Interviewer: The target is Condensin complex subunit 1 from Thanatephorus cucumeris.

Target sequence: MKDEVIRINVYKVICAAVKHHDHAQSAQTLIMQSVQLHEHLSEPMAEVLSILGRDYDYPQLTEAIMRELGNKTFNAQDTKTPRSFSKFLLRLTTEVPRLILTQFPLIQNHIDSESYTMRMALVEIVGLLIKEVAEDELFEKEAKRKTS

Starting minibinder: RRRRRRRSEEEEEEEEEDFEEYREKFERLIREAEEAGDEDAVILLKALLRLYKKARERARKYGEDDEKVAEEEERYRRVSRDVIRLFERRRRRR

Folding the sequences together gives this model.
Amino acid sequence: MKDEVIRINVYKVICAAVKHHDHAQSAQTLIMQSVQLHEHLSEPMAEVLSILGRDYDYPQLTEAIMRELGNKTFNAQDTKTPRSFSKFLLRLTTEVPRLILTQFPLIQNHIDSESYTMRMALVEIVGLLIKEVAEDELFEKEAKRKTS
Amino acid sequence: RRRRRRRSEEEEEEEEEDFEEYREKFERLIREAEEAGDEDAVILLKALLRLYKKARERARKYGEDDEKVAEEEERYRRVSRDVIRLFERRRRRR
């Protein structure tokens, strides 16, 4: 039982505090600043959000963050900030694809981004979301066949 | 150690023909998703097609020699092939 177990438990405490104490705006600011300034925090912050949205049924913070991210513009020459947000979005999409599917319109405008890194991330995100949608239909057909 | 080179006119023409073939397949898949009422698939397929159109616009503007343009095109092609295969399997099982 290693640093991962301790880390996950710390994340759960943070998620509970955010949900029960209405600290969504402060958490949003901290997460966005952390990802923008510190690329190594991009995936940890995505993991915290995935736990909150999935395990605490509190998707409102993720939605607020997607809305803020959708309003960002990335300079074509800036590679660090888009790289950090790309890692953040890709990890979120992997962890909570159904949630990100519902929120995709909030970040869809980045299809037209001048940032190469953001466009490449969107290709991967859309690919992941398409696979999720297509596999859900296959799963439903298989489940129906087994019960009939 | 393969050196990147400008694409010939023949290679550019072939890639434009490939784009049009993918475009036709995506448009067919979009129509089928619309008929099935699969709104999530429609949104996502349209997004992927728009991303591919953007990649082609940049390939024309900067040429195929730009390393980022070439990488963008290859990633789109890979994702598109996987998506088309997946939807073709789904279609056959209907």

Designer: The structures are models, and every effect on binding is calculated rather than measured.

Interviewer: What happens with R58H in the binder's second helix?

Designer: Arg58 lies against the target's Arg119, bringing positive charges together. The swap is predicted to stabilize the complex. His58 hydrogen-bonds to Arg119, and the binder's Leu51 now reaches that arginine too. A smaller, mostly neutral side chain probably relieves the repulsion. This variant becomes the parent, the design that further swaps build on.

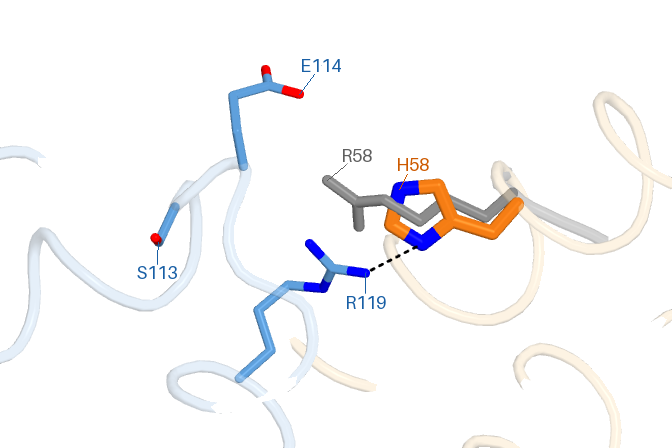
R58H is shown near the target's Ser113, Glu114 and Arg119, with the old side chain gray, the new one orange and target residues blue. In every panel, a dashed line is a polar contact in that particular model; the text follows the consensus of the predictions, so the two can differ.

Interviewer: How about K68D with F87M, both in the third helix?

Designer: Lys68 rests on the target's Tyr116, and Phe87 on its Ile130 and Ala134. Together the swaps are predicted to stabilize the complex, giving a new parent. Asp68 keeps the Tyr116 contact and adds a hydrogen bond, while Met87 only grazes Ala134. Elsewhere, the binder's His58 settles against Tyr116, Glu71 against Met120 and Tyr76 against Val123, though its Lys54 leaves Asp112. A better fit around Tyr116 may explain the gain, but neither swap can take the credit alone.

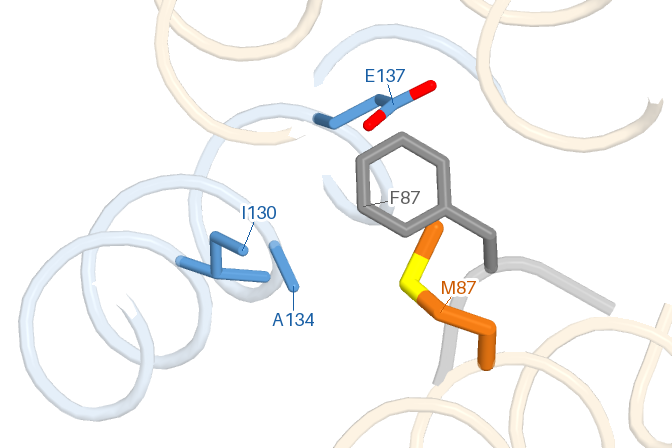
F87M is shown with the target's Ile130, Ala134 and Glu137.

Interviewer: What if A36Y is paired with H58R?

Designer: Ala36, in the first helix, has no lasting contact with the target, and His58 touches the target's Tyr116. This pair is predicted to destabilize the complex, so the parent stays. Tyr36 finds no partner, while Arg58 gives up Tyr116 and returns to Arg119. Renewed repulsion is the likely cause, although the effects aren't separated here.

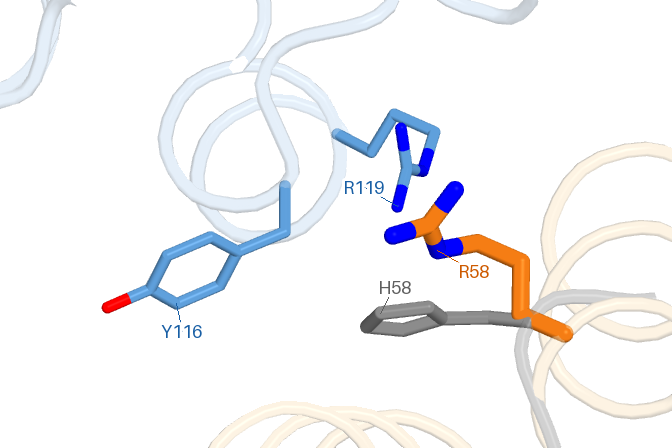
H58R is shown with the target's Tyr116 and Arg119.

Interviewer: And L48Q with D82E?

Designer: Leu48, in the second helix, nestles against the target's Val126 and Ile130. Asp82, in the third, has no regular partner. The prediction is a less stable complex, and the variant is dropped. Gln48 retains Val126 but loses Ile130, and Glu82 stays out of contact. The binder's His58, Glu71 and Leu86 also lose their hold on Tyr116, Met120 and Ala134, respectively. A polar amide probably suits this hydrophobic patch less well than leucine, though Glu82 could contribute.

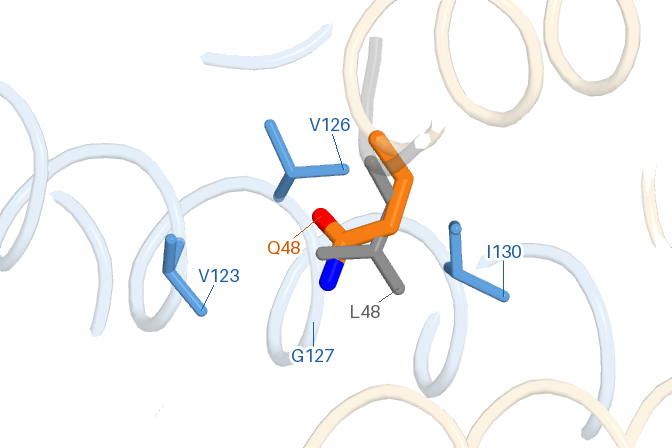
L48Q is shown with the target's Val123, Val126, Gly127 and Ile130.

Interviewer: What does R5E do alongside H58R?

Designer: Arg5 is in a loop with no sustained target contact, while His58 leans on the target's Tyr116. The swaps are predicted to destabilize the complex and aren't kept. Glu5 engages nothing, and Arg58 again crowds the target's Arg119. The binder's Lys54 trades Arg119 for a salt bridge with Asp112, its Asp68 loses the hydrogen bond to Tyr116, and its Glu71 leaves Met120. The new bridge apparently can't offset the charge clash and those losses.

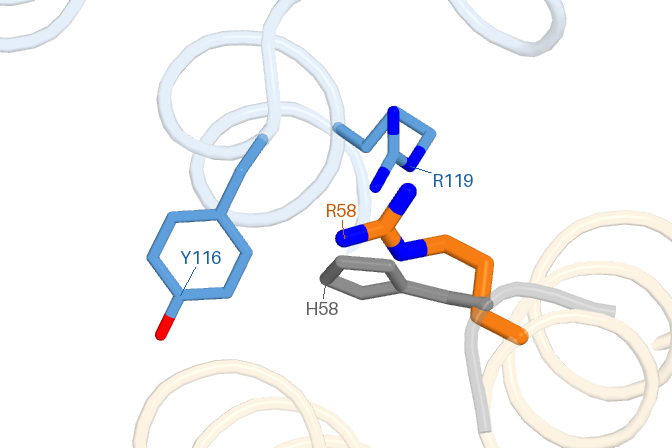
H58R appears beside the target's Tyr116 and Arg119.

Interviewer: How does K54T fare with D68F?

Designer: Lys54, in the second helix, lies along the target's Arg119, and Asp68 hydrogen-bonds to its Tyr116. Destabilization is predicted, so the parent stands. Thr54 and Phe68 touch the same partners, but phenylalanine's ring can't supply that hydrogen bond. The binder's His58 also leaves Tyr116 and its Tyr76 leaves Val123, while its Ala47 gains Ile111. A poorer fit around Tyr116 is plausible, but the threonine may share the blame.

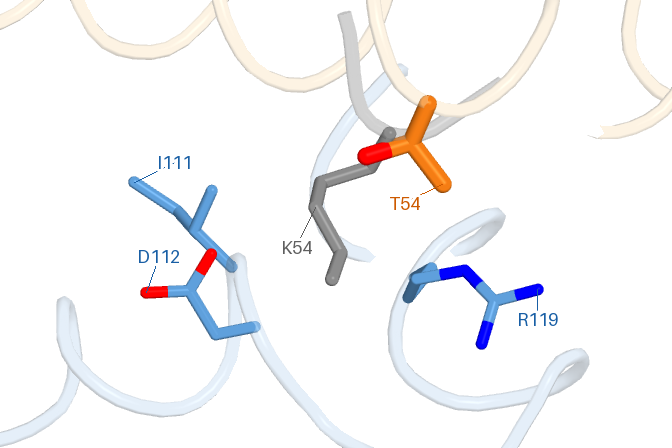
K54T is shown with the target's Ile111, Asp112 and Arg119.

Interviewer: What about I43M and E71D?

Designer: Ile43, in the second helix, only brushes the target's Phe104 and Gln108. Glu71, in the third, hydrogen-bonds to its Tyr116 and touches Met120. Predicted stability is essentially unchanged, and we keep the parent. Met43 lies against Phe104 and Pro105, and the binder's Lys54 picks up Asp112. The shorter Asp71 keeps Met120 but loses the hydrogen bond. A gain and a loss might cancel, or neither may matter much.

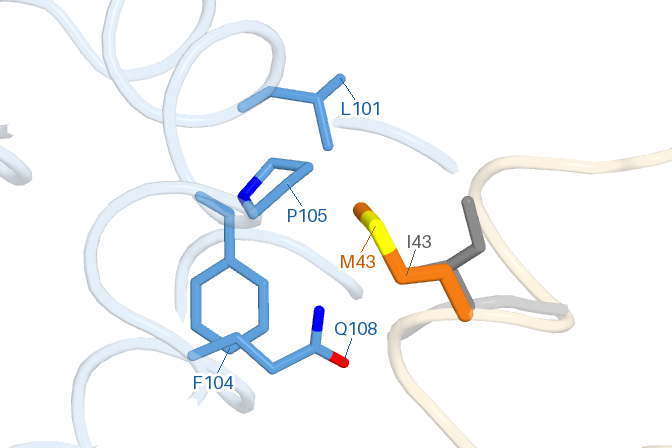
I43M is shown with the target's Leu101, Phe104, Pro105 and Gln108.

Interviewer: What does H58R do by itself?

Designer: It removes the histidine resting on the target's Tyr116. That is predicted to destabilize the complex greatly, so His58 stays. Arg58 presses against the target's Arg119, and the binder's Val79 loses contact with Glu124. With no accompanying swap, the penalty belongs to position 58, most likely through repulsion and the lost Tyr116 contact. The contacts don't explain why it is larger than in the earlier pairs.

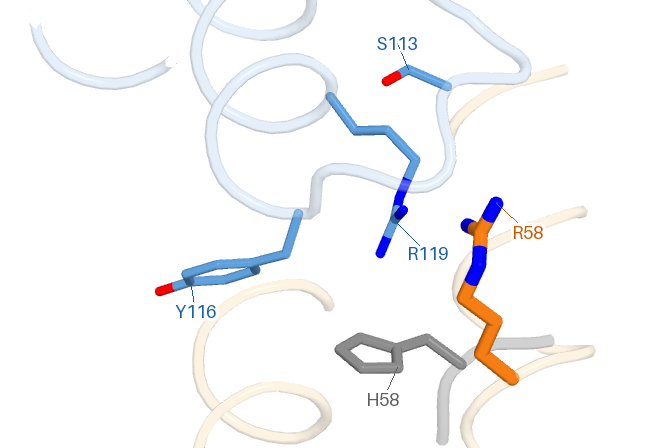
H58R is shown with the target's Ser113, Tyr116 and Arg119.

Interviewer: Suppose I43M comes with R50K.

Designer: Ile43 skims the target's Phe104 and Gln108, while Arg50, also in the second helix, touches its Ile111 and forms a salt bridge with Asp112. The pair is predicted to leave stability about where it is, so the parent remains. Met43 again meets Phe104 and Pro105. Lys50 keeps Ile111 but loses the bridge. Either that bridge is worth little, or the methionine compensates for it.

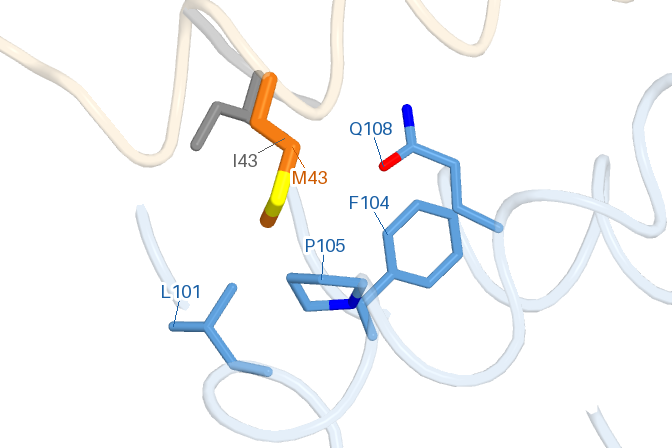
I43M appears beside the target's Leu101, Phe104, Pro105 and Gln108.

Interviewer: What comes of A33R with R78Y?

Designer: Ala33, in the first helix, has no stable target contact. Arg78, in the third, forms a salt bridge with the target's Glu124. No appreciable change in stability is predicted, and neither swap is adopted. Neither new side chain holds on to the target, though the binder's Lys54 gains contact with Asp112. The Arg78 bridge looks dispensable, unless Arg33 masks its loss.

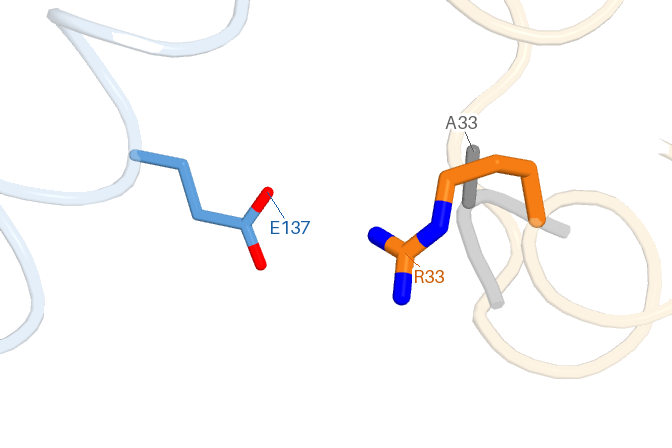
A33R is shown with the target's Glu137.

Interviewer: And R78Y alone?

Designer: That replaces only the arginine paired with the target's Glu124. Predicted stability again holds about level, leaving the parent in place. Tyr78 has no persistent partner, so this bridge seems to add little. Perhaps that is because the binder's Arg75 already pairs with the same glutamate.

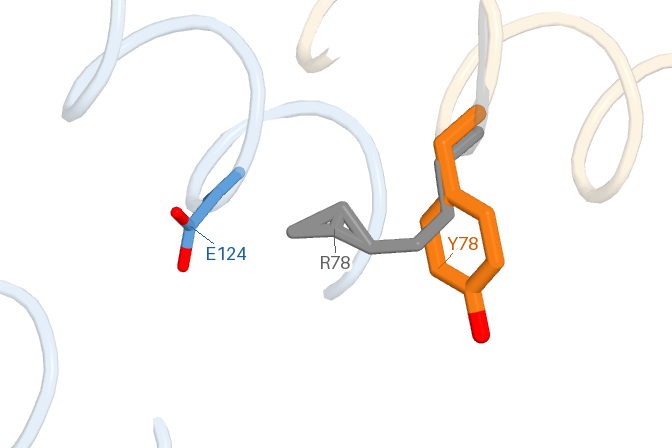
R78Y is shown with the target's Glu124.

Interviewer: What happens when H58R is combined with D68K?

Designer: His58 and Asp68 both touch the target's Tyr116, the aspartate with a hydrogen bond. The complex is predicted to be strongly destabilized, and the variant is discarded. Arg58 returns to the target's Arg119, while Lys68 touches Tyr116 without the bond. The binder's Lys54 shifts from Arg119 to a salt bridge with Asp112, its Leu48 loses Val126, and its Leu86 loses Ala134. Extra positive charge probably suits this area poorly, but H58R alone carries a large penalty, so the lysine's share is unclear.

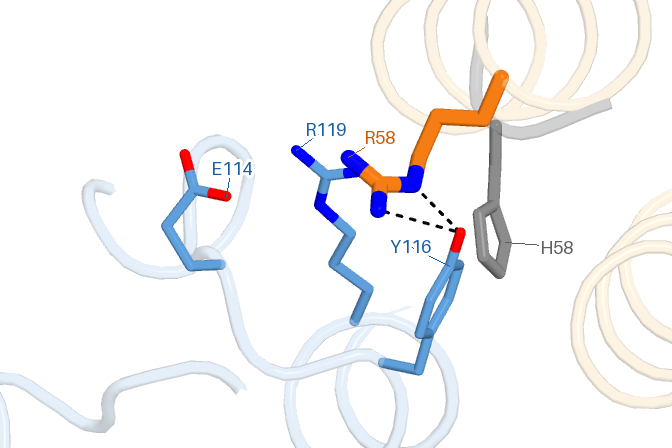
H58R is shown with the target's Glu114, Tyr116 and Arg119.

Interviewer: How about L45A with R75Q?

Designer: Leu45, in the second helix, touches the target's Ile130. Arg75, in the third, stretches across its Met120, Val123 and Glu124, forming a salt bridge with the last. A large destabilization is predicted, so both original residues stay. Ala45 no longer reaches the target. Gln75 still touches Met120 and Val123, and hydrogen-bonds to Glu124 and the Met120 backbone, but has no charge to pair. The binder's His58 moves from Tyr116 to Arg119, its Asp68 loses the Tyr116 hydrogen bond, and its Val79 leaves Glu124, while its Lys54 gains Asp112. Lost hydrophobic contact, the lost bridge or both could be responsible.

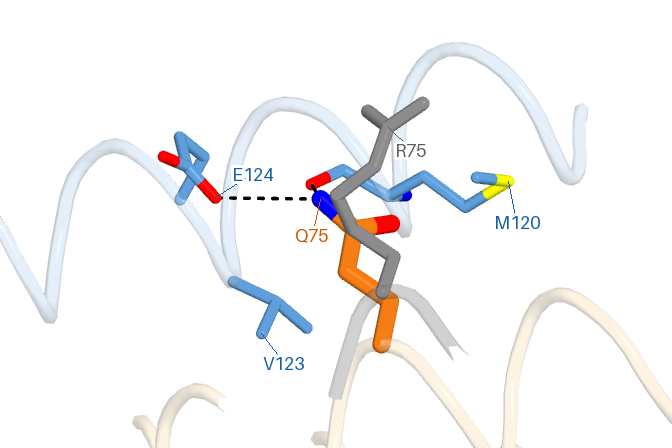
R75Q is shown with the target's Met120, Val123 and Glu124.

Interviewer: What does K54R do?

Designer: Lys54 runs alongside the target's Arg119. The swap is predicted to be roughly neutral for stability and isn't carried forward. Arg54 forms a salt bridge with the target's Asp112 and hydrogen-bonds to its backbone, but also brings its charge close to Arg119. Attraction and repulsion may balance, a reminder that added contacts needn't improve a design.

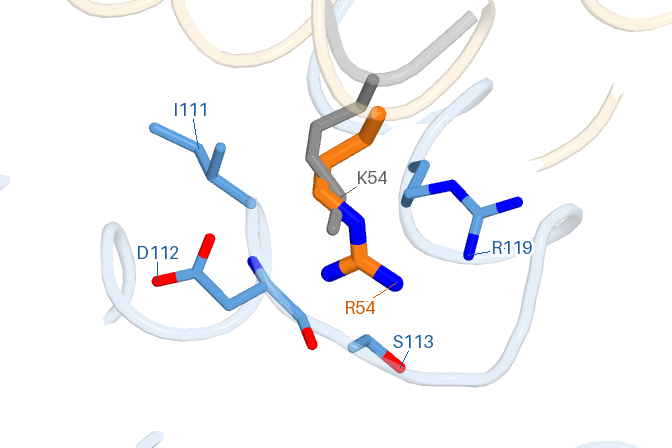
K54R is shown with the target's Ile111, Asp112, Ser113 and Arg119.

Interviewer: And L48Q with D68R?

Designer: Leu48 covers the target's Val126 and Ile130, and Asp68 hydrogen-bonds to its Tyr116. These swaps are predicted to destabilize the complex, so the parent is retained. Gln48 again loses Ile130, and Arg68 touches Tyr116 without the hydrogen bond. The binder's His58 slips from Tyr116 to Arg119, while its Glu71 moves against Tyr116. Both variants with Gln48 fare worse, suggesting a preference for leucine, although neither isolates that swap.

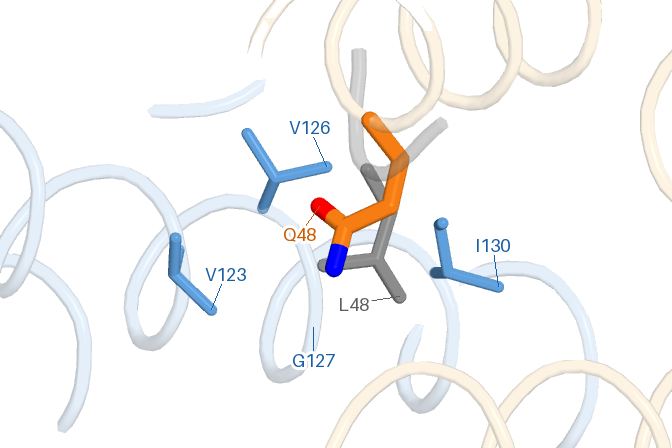
L48Q appears beside the target's Val123, Val126, Gly127 and Ile130.

Interviewer: Which design comes out best overall?

Designer: The one carrying R58H, K68D and F87M. It is predicted to form a far more stable complex than the starting design, and its modelled interface is a confident one.

Final sequence: RRRRRRRSEEEEEEEEEDFEEYREKFERLIREAEEAGDEDAVILLKALLRLYKKAREHARKYGEDDEDVAEEEERYRRVSRDVIRLMERRRRRR

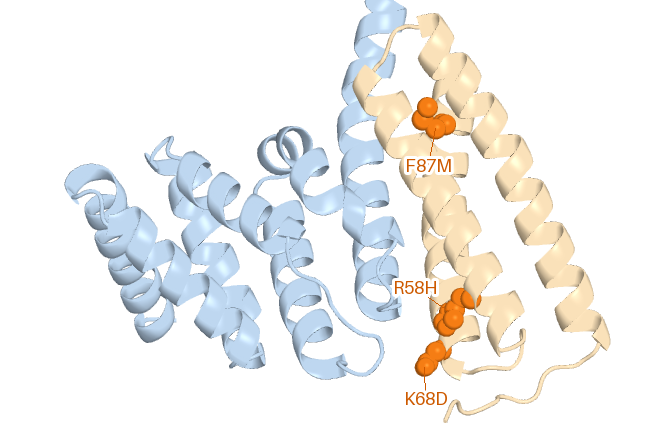
The whole final complex is shown with the target pale blue, the binder pale orange and the side chains that differ from the start as orange spheres.

Interviewer: So what does this target want from a binder?

Designer: The predictions favor hydrophobic side chains along the binder's second and third helices. Leu44, Leu45, Ala47, Leu48 and Leu51, with Tyr76, Val79 and Val83, cover a target surface that includes Phe104, Ile111, Val123, Val126 and Ile130. Most are supported by their modelled contacts alone, but the variants that shrink Leu45 or make position 48 polar fare worse, each with another swap present.

Around the target's Tyr116 and Arg119, the predictions favor histidine at binder position 58 and, less certainly, a short hydrogen-bond acceptor such as aspartate at 68. The binder's Glu72 supplies an opposite charge for Arg119. Its Arg75, combining nonpolar contact with a salt bridge to the target's Glu124, looks worth keeping, whereas the Arg78 bridge is expendable and methionine at 43 or arginine at 54 brings no clear gain. The clearest thing to avoid is arginine at binder position 58, where its positive charge meets the target's Arg119.